Client: The site is a largely helical surface where acidic and basic side chains mingle with exposed hydrophobic ones. How does an antibody cover the greasy patches without leaving charges stranded?

The target, a rhodanese-like domain-containing protein from Malacoplasma iowae: MKNITWKSVLEKQNKDNVIVDIRDKETFDQLKINNDVINLNKDMIDNNQINLDKSKKYYIYCNRGMKSKEITEKLSKMGYDTSNIEGGYQEYIKNKK

The starting antibody Fv: VH: EVKLEESGGGLVQPGGSMKLSCVASGFNFKDKDMNWVRQSPEKGLDWVAEIDEGFSIPVTHYAESVKGRFTISRDDSKNSVYLQMNNLRPEDTGIYYCTPGSMLKGYWGQGTLVTVSA VL: DVVMTQTPLSLPVSLGDQASISCRSSQSLLLDNGISILHWFLQKPGQSPKLLIYKASDRLSGVPERFSGSGSGTDFTLKISRVEAEDLGVYFCSQIFLLPPTFGGGTKLEIK

Structure prediction before any mutation:
Amino acid sequence: MKNITWKSVLEKQNKDNVIVDIRDKETFDQLKINNDVINLNKDMIDNNQINLDKSKKYYIYCNRGMKSKEITEKLSKMGYDTSNIEGGYQEYIKNKK
Amino acid sequence: EVKLEESGGGLVQPGGSMKLSCVASGFNFKDKDMNWVRQSPEKGLDWVAEIDEGFSIPVTHYAESVKGRFTISRDDSKNSVYLQMNNLRPEDTGIYYCTPGSMLKGYWGQGTLVTVSA
Amino acid sequence: DVVMTQTPLSLPVSLGDQASISCRSSQSLLLDNGISILHWFLQKPGQSPKLLIYKASDRLSGVPERFSGSGSGTDFTLKISRVEAEDLGVYFCSQIFLLPPTFGGGTKLEIK
Repeated sequence: MKNITWKSVLEKQNKDNVIVDIRDKETFDQLKINNDVINLNKDMIDNNQINLDKSKKYYIYCNRGMKSKEITEKLSKMGYDTSNIEGGYQEYIKNKK
Repeated sequence: EVKLEESGGGLVQPGGSMKLSCVASGFNFKDKDMNWVRQSPEKGLDWVAEIDEGFSIPVTHYAESVKGRFTISRDDSKNSVYLQMNNLRPEDTGIYYCTPGSMLKGYWGQGTLVTVSA
Repeated sequence: DVVMTQTPLSLPVSLGDQASISCRSSQSLLLDNGISILHWFLQKPGQSPKLLIYKASDRLSGVPERFSGSGSGTDFTLKISRVEAEDLGVYFCSQIFLLPPTFGGGTKLEIK
């Protein structure tokens, strides 16, 4: 499983390097870090609504960085290029202070 | 309509154990983090524990004051969250509420009173 | 942990008065999108806390317009333009986005 820091991923973000928020829809809509982040919540994953492009790189975060490790591994086994963002949203907020 | 119903509180002696339950309805329980928050005259409101929705194994987090003594768990088939409390202390006395993890809408149950007294 | 400090601890008023309650956080609650994640609750005697204001200024459906929230970052205010008897109780501010969630110590609004 690949891990990455917020500093590194924010420098890489573009159309081919996509940040993915796996928190629920309400949390995503209120607290997403920027407008280029996409939501892949548990309901979407459970219903196989994983609409990702295998040619892109995905950087996965949740609130604390623990749940996203599991999802990163799952998506990697499905053939996606994924990395876990260390510390999740809480680490992001800590670094912005 | 969101409903949260806590139960299982009562009087217990220091060092004792107790298990709290919360049954939820009116929202998609399996997709929400769940929390326990308690209220006492001495400390006011303080957060106790969180259990996330998890993908296969739910992840838990605890306030330092309860780590190693309390265990939060959930049963999504019953829309329920639980708090197993061991080695209870007088400072654990309070009204215990369960809440959805986001708390952006601030839904709280009526609470269940836990009294830890010799 | 983020410390939430409310003032005053007790606010005696006459019915019809304006009331103003202050909440200060030890860290900024301002998100990059301009939203401050600060909530206000009312706990009436014998009841659980009930949400009044979320995201610093958004009234929950059914909350009277005499309640208004303002502020951003670290300094927040709840105002009641004309206090009614049903407004009496303890008001709490809270933040839930910087873990762990933390709460103010409360402000008791009471008739003098």

Consultant: The structures and binding effects I describe all come from computer prediction, not laboratory measurement. H: and L: mark the heavy and light chains, each numbered sequentially, and residues without a prefix are the target's. The baseline is the best design so far, and each variant is built on it.

Client: Do H:E53N, H:F55W, H:S56T and H:P58I together damage the interface?

Consultant: No, predicted binding holds, and the baseline stays. H:N53 trades a salt bridge to K67 for a hydrogen bond. H:W55 keeps the phenylalanine's contacts with I45, E70 and I71 and adds K42 and K67. H:T56 preserves the hydrogen bonds to E70, while position H:58 stays out of contact. The wider ring may offset weaker charge pairing, as H:K30 also loses D43.

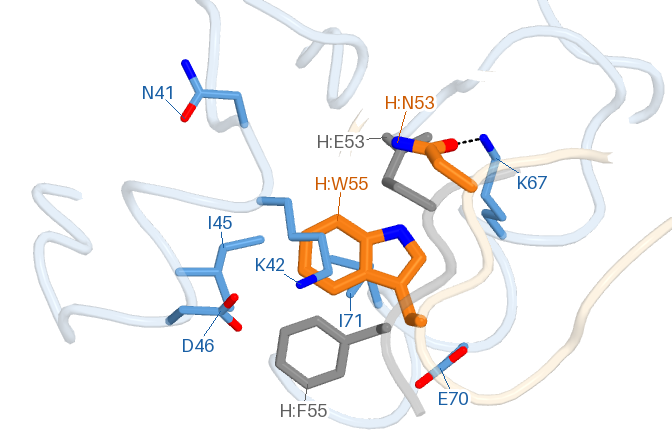
H:F55W and H:E53N near K42, I45, K67, E70 and I71, with old side chains gray, new ones orange and target residues blue. Throughout, dashed lines are the polar contacts of just the one model drawn; the text follows the consensus of the predictions, so the two can differ.

Client: Is H:K32N with H:G54A an upgrade over the baseline?

Consultant: No, it's a predicted downgrade, with no reliable placement on the target. H:K32 forms salt bridges with D24 and E26, which neutral asparagine cannot replace. H:G54 only grazes K42 and K67, though alanine could restrict the loop's backbone. Either might be responsible.

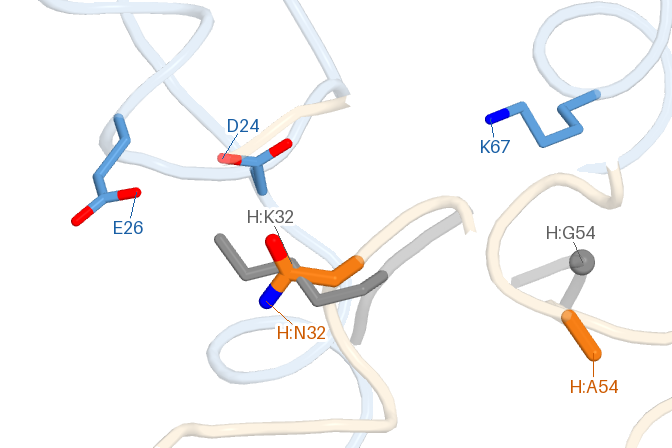
H:K32N and H:G54A with D24, E26 and K67.

Client: Do H:F55L, L:L31F, L:I35E and L:L99G strengthen or weaken the complex?

Consultant: They are predicted to weaken it, and the binding geometry becomes uncertain. The variant removes the ring against I45 and I71, enlarges the residue touching target L31, adds a charge near Q30 and strips away the leucine lying against R64 and Q90. Lost packing is plausible, but no single mutation can be blamed.

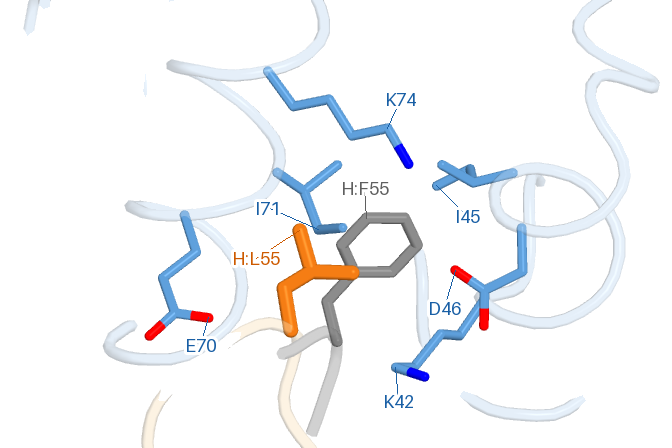
H:F55L near I45, E70 and I71.

Client: Does H:S102G with L:D32Y harm the interface?

Consultant: No, binding likely holds, so the baseline is unchanged. H:S102 only brushes T27, leaving glycine little to lose. L:Y32 rests against Y92 where the aspartate makes a hydrogen bond, apparently an even exchange.

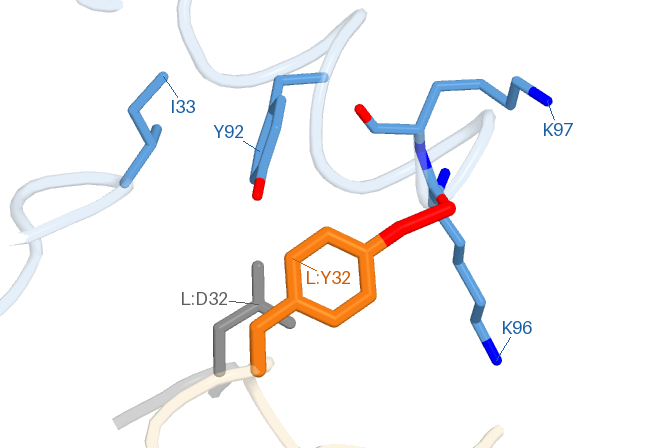
L:D32Y beside Y92 and K96.

Client: Is L:F97V alone an upgrade?

Consultant: Yes, it's a predicted upgrade and becomes the baseline. Valine keeps the backbone hydrogen bond to Q90 but gives up the ring's contact with I93. Losing a contact doesn't explain a gain; perhaps the rigid ring fits awkwardly against this helix.

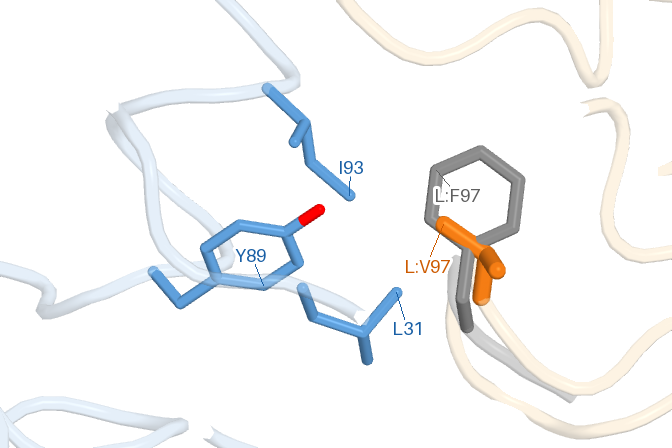
L:F97V near L31, Y89 and I93.

Client: Do H:E53N, H:L104R, L:D32N and L:V97F make the complex stronger or weaker?

Consultant: Weaker, by prediction. The two asparagines forfeit salt bridges to K67 and K96. H:R104 still touches Q30 but meets E26 through a backbone hydrogen bond, with no salt bridge. The restored L:F97 leans on target L31, while L:L31 loses that contact. Reversing the valine gain probably contributes, though the effects are entangled.

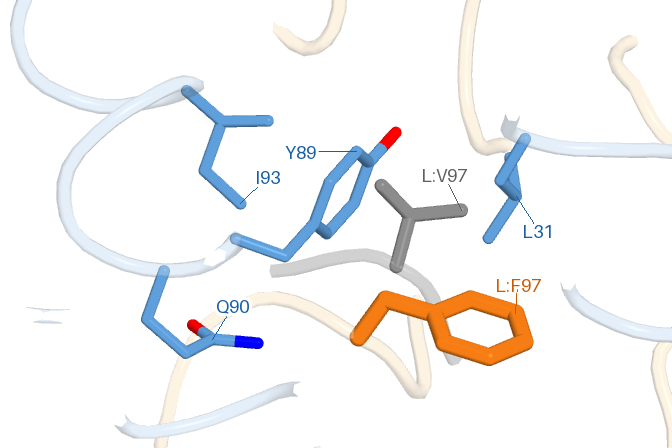
L:V97F among L31, Y89, Q90 and I93.

Client: Would H:I57T with L:L98W damage the interface?

Consultant: Yes, binding likely suffers. Position H:57 skims E70 with either residue. L:W98 keeps the leucine's contact with I93 and reaches K94. Elsewhere, H:S102 gains a hydrogen bond to D24 and L:L99 touches N63, but L:I37 leaves target L31. The bulky indole may shift the fit, though these contacts don't clearly explain the decline.

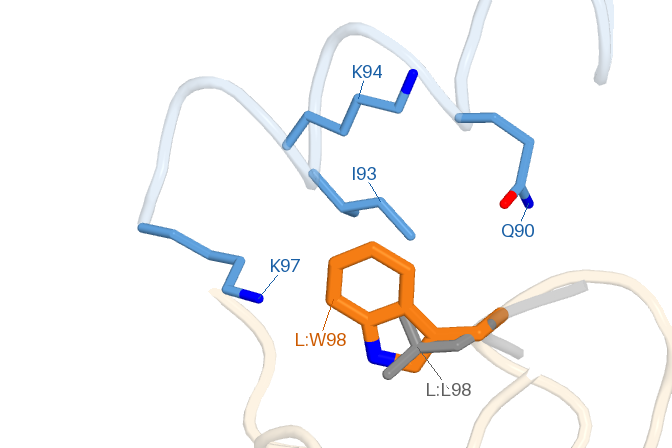
L:L98W beside I93 and K94.

Client: Are H:K30D, H:S56R, L:V97F and L:L99E an upgrade?

Consultant: No, they're a large predicted downgrade, without a trustworthy bound structure. H:K30D puts an acid where lysine pairs with D46. H:S56R replaces a small hydrogen-bonding partner of E70 with a long one. The ring returns at L:97, and L:L99E places a charge where leucine lies against R64 and Q90. Any of these could contribute.

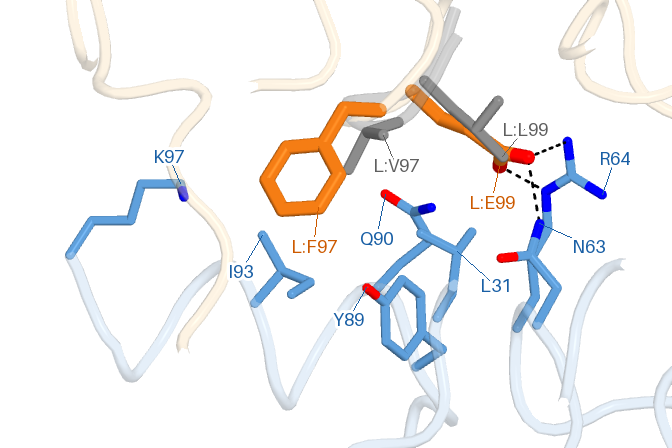
L:L99E and L:V97F near R64, Y89, Q90 and I93.

Client: Does L:I35F with L:L98Y strengthen or weaken the complex?

Consultant: The pair is predicted to strengthen it and is carried forward. L:F35 settles against Q30, where isoleucine has no lasting contact, and L:Y98 maintains the contact with I93. L:N33 gains backbone-directed interactions with the target's loop, hydrogen bonding to K32 and N35, and also touches N34. Hydrogen bonds from L:K55 to Q30 and L:V97 to Q90 disappear. I suspect a better-seated CDR-L1 outweighs those losses, but neither mutation is isolated.

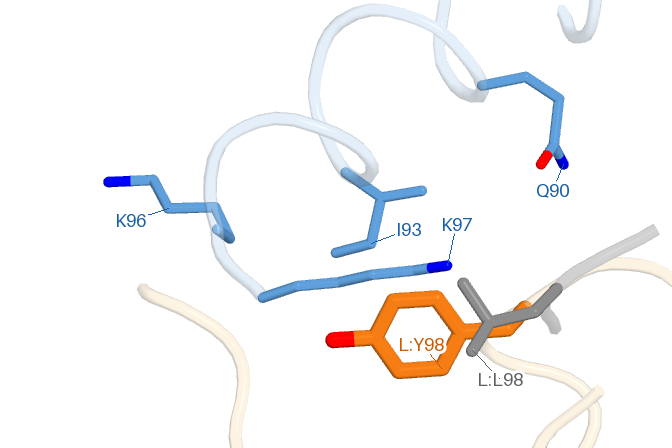
L:L98Y near Q90, I93 and K96.

Client: Do H:K30L, H:S102R, L:Q27M and L:L99I hurt the interface?

Consultant: No, predicted binding is about level, and the baseline stays. H:L30 sheds both a salt bridge to D46 and an unfavorable proximity to K42. H:R102 sits near the like-charged R23, L:M27 reaches K97, and L:I99 keeps the contact with Q90. Elsewhere, H:L104 engages T27 while L:D32 loses K96. Gains and losses seem to cancel.

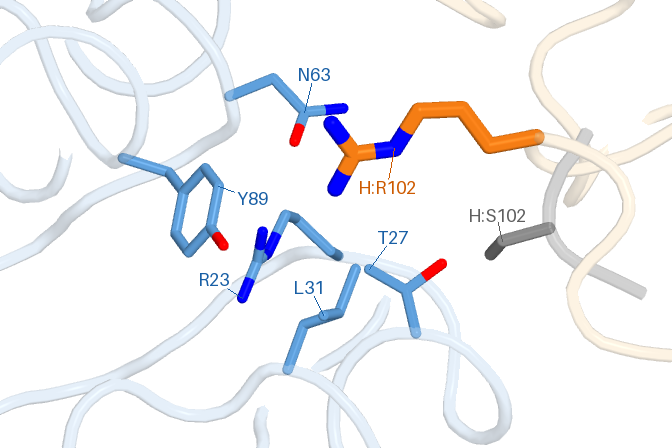
H:S102R near R23 and T27.

Client: Is H:K30A with L:N33H an upgrade?

Consultant: No, it's a sideways move in the predictions, so neither is kept. Alanine also drops both the attraction to D46 and the repulsion from K42, suggesting that lysine offers little net benefit. L:H33 retains the asparagine's interactions with Q30, N34 and N35, and still touches K32 without hydrogen bonding to its backbone.

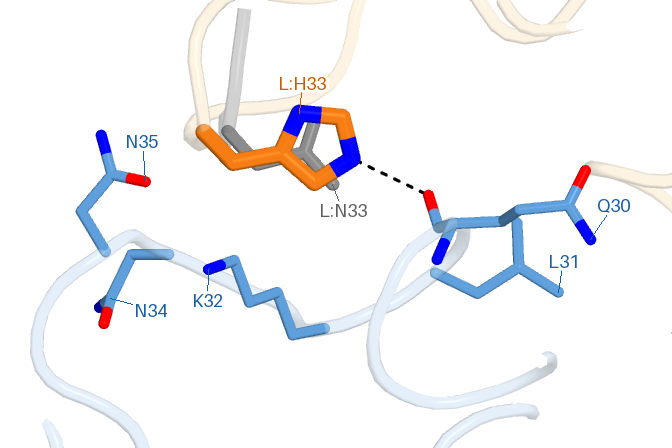
L:N33H along Q30, K32, N34 and N35.

Client: Do H:D52L, H:S56Y, H:S102T and L:I37F strengthen or weaken the complex?

Consultant: They weaken it greatly in the predictions. H:L52 cannot reproduce the aspartate's salt bridges to R64 and K67, and H:Y56 touches E70 without the serine's hydrogen bonds. H:T102 stays marginal, and L:F37 meets Q30 and L31 as isoleucine does. H:D33 picks up K67, but H:K32 loses E26. The missing polar pairings are the likeliest cause.

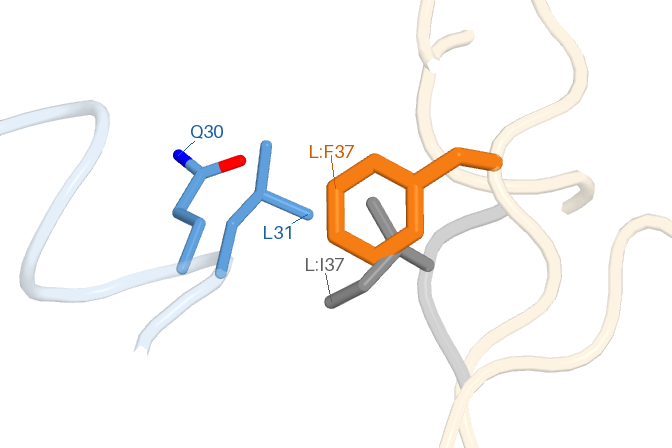
L:I37F against Q30 and L31.

Client: Does H:F55Y with L:V97M damage the interface?

Consultant: No, it likely benefits binding, and this becomes the baseline. L:M97 keeps the backbone hydrogen bond to Y89 and contact with I93 that valine makes at this stage, and extends to K96. H:Y55 moves from K42, I45, E70 and I71 to K67, while H:K30 loses D46 and H:S56 loses its backbone bond to E70. Methionine's flexible reach is an appealing explanation, but tyrosine may share the credit.

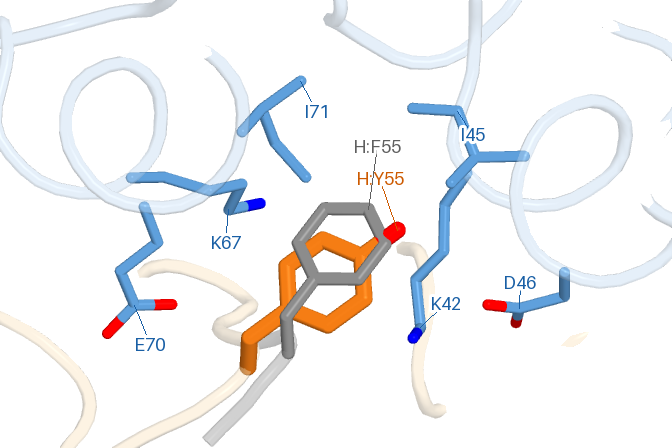
H:F55Y among K42, I45, K67, E70 and I71.

Client: Is L:M97F alone an upgrade?

Consultant: No, it's a large predicted downgrade, and the complex can no longer be placed with confidence. With nothing else mutated, the loss traces to this position. Methionine can presumably bend along I93 and K96 in a way a ring cannot. The starting design does dock with phenylalanine here, so the severity seems to depend on the surrounding residues.

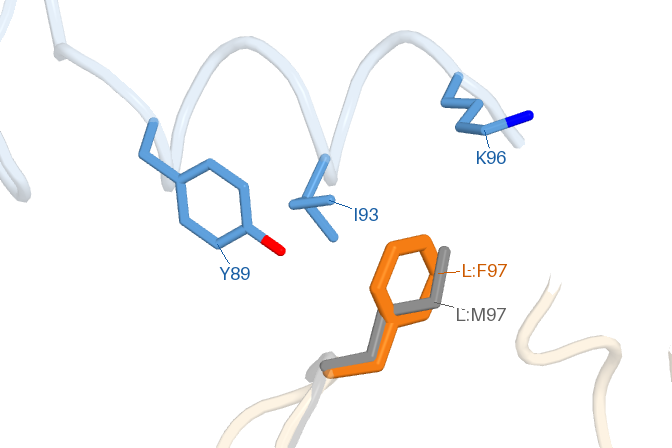
L:M97F near Y89, I93 and K96.

Client: Do H:G101A, L:D32N, L:L99M and L:P101I strengthen or weaken the complex?

Consultant: They are predicted to strengthen it and are kept. L:N32 holds the hydrogen bond to Y92 but loses the salt bridge to K96, and L:M99 only grazes R64 and Q90, where leucine rests on Q90. Neither H:101 nor L:101 contacts the target steadily, before or after. Nearby, H:S102 now meets E26 and H:L104 meets Q30. The mutated residues' own contacts don't explain the gain, which may come from reshaped loops.

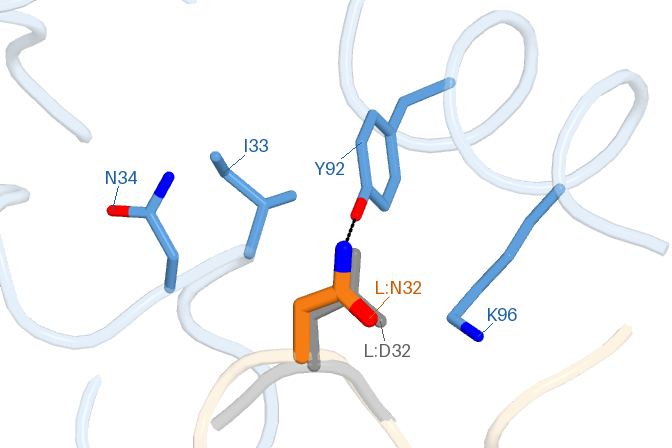
L:D32N beside Y92 and K96.

Client: Which design comes out best overall?

Consultant: That last variant, predicted to bind far better than the start, with a confidently modelled interface. It carries H:F55Y, H:G101A, L:D32N, L:I35F, L:F97M, L:L98Y, L:L99M and L:P101I.

Its sequence: VH: EVKLEESGGGLVQPGGSMKLSCVASGFNFKDKDMNWVRQSPEKGLDWVAEIDEGYSIPVTHYAESVKGRFTISRDDSKNSVYLQMNNLRPEDTGIYYCTPASMLKGYWGQGTLVTVSA VL: DVVMTQTPLSLPVSLGDQASISCRSSQSLLLNNGFSILHWFLQKPGQSPKLLIYKASDRLSGVPERFSGSGSGTDFTLKISRVEAEDLGVYFCSQIMYMPITFGGGTKLEIK

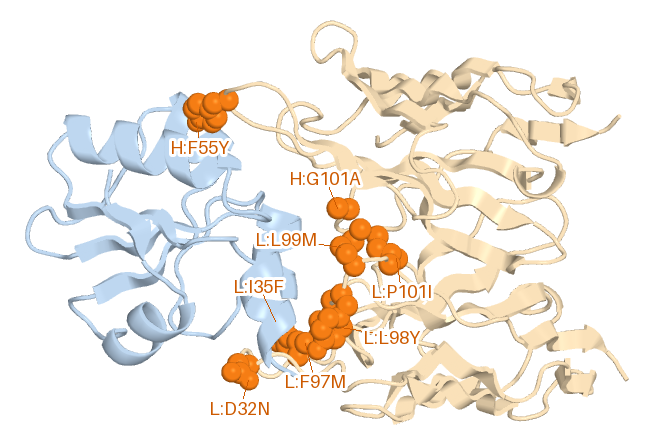
The final complex, with the target pale blue, the binder pale orange and side chains that differ from the start as orange spheres.

Client: So what does this target want from a binder?

Consultant: The predictions favor complementary charges on the heavy chain: lysine at H:32 for D24 and E26, and acids at H:33, H:50 and H:52 for K67 and R64. They favor a small hydroxyl residue at H:56 for E70, and an aromatic at H:55, whose tyrosine lies against E70 and I71 in the final model. H:L104 covers E26 and Q30.

On the light chain, they favor aliphatic residues at L:31 and L:37 against target L31, phenylalanine at L:35 against Q30, and hydrogen-bonding side chains at L:32 and L:33 for Y92 and the adjoining loop backbone. Around I93, they favor methionine at L:97 beside tyrosine at L:98.

Phenylalanine at L:97 is the clearest thing to avoid. Neutralizing H:K32 or H:D52, putting a large residue at H:56 and using tryptophan at L:98 also accompany predicted losses, though only in combination with other mutations.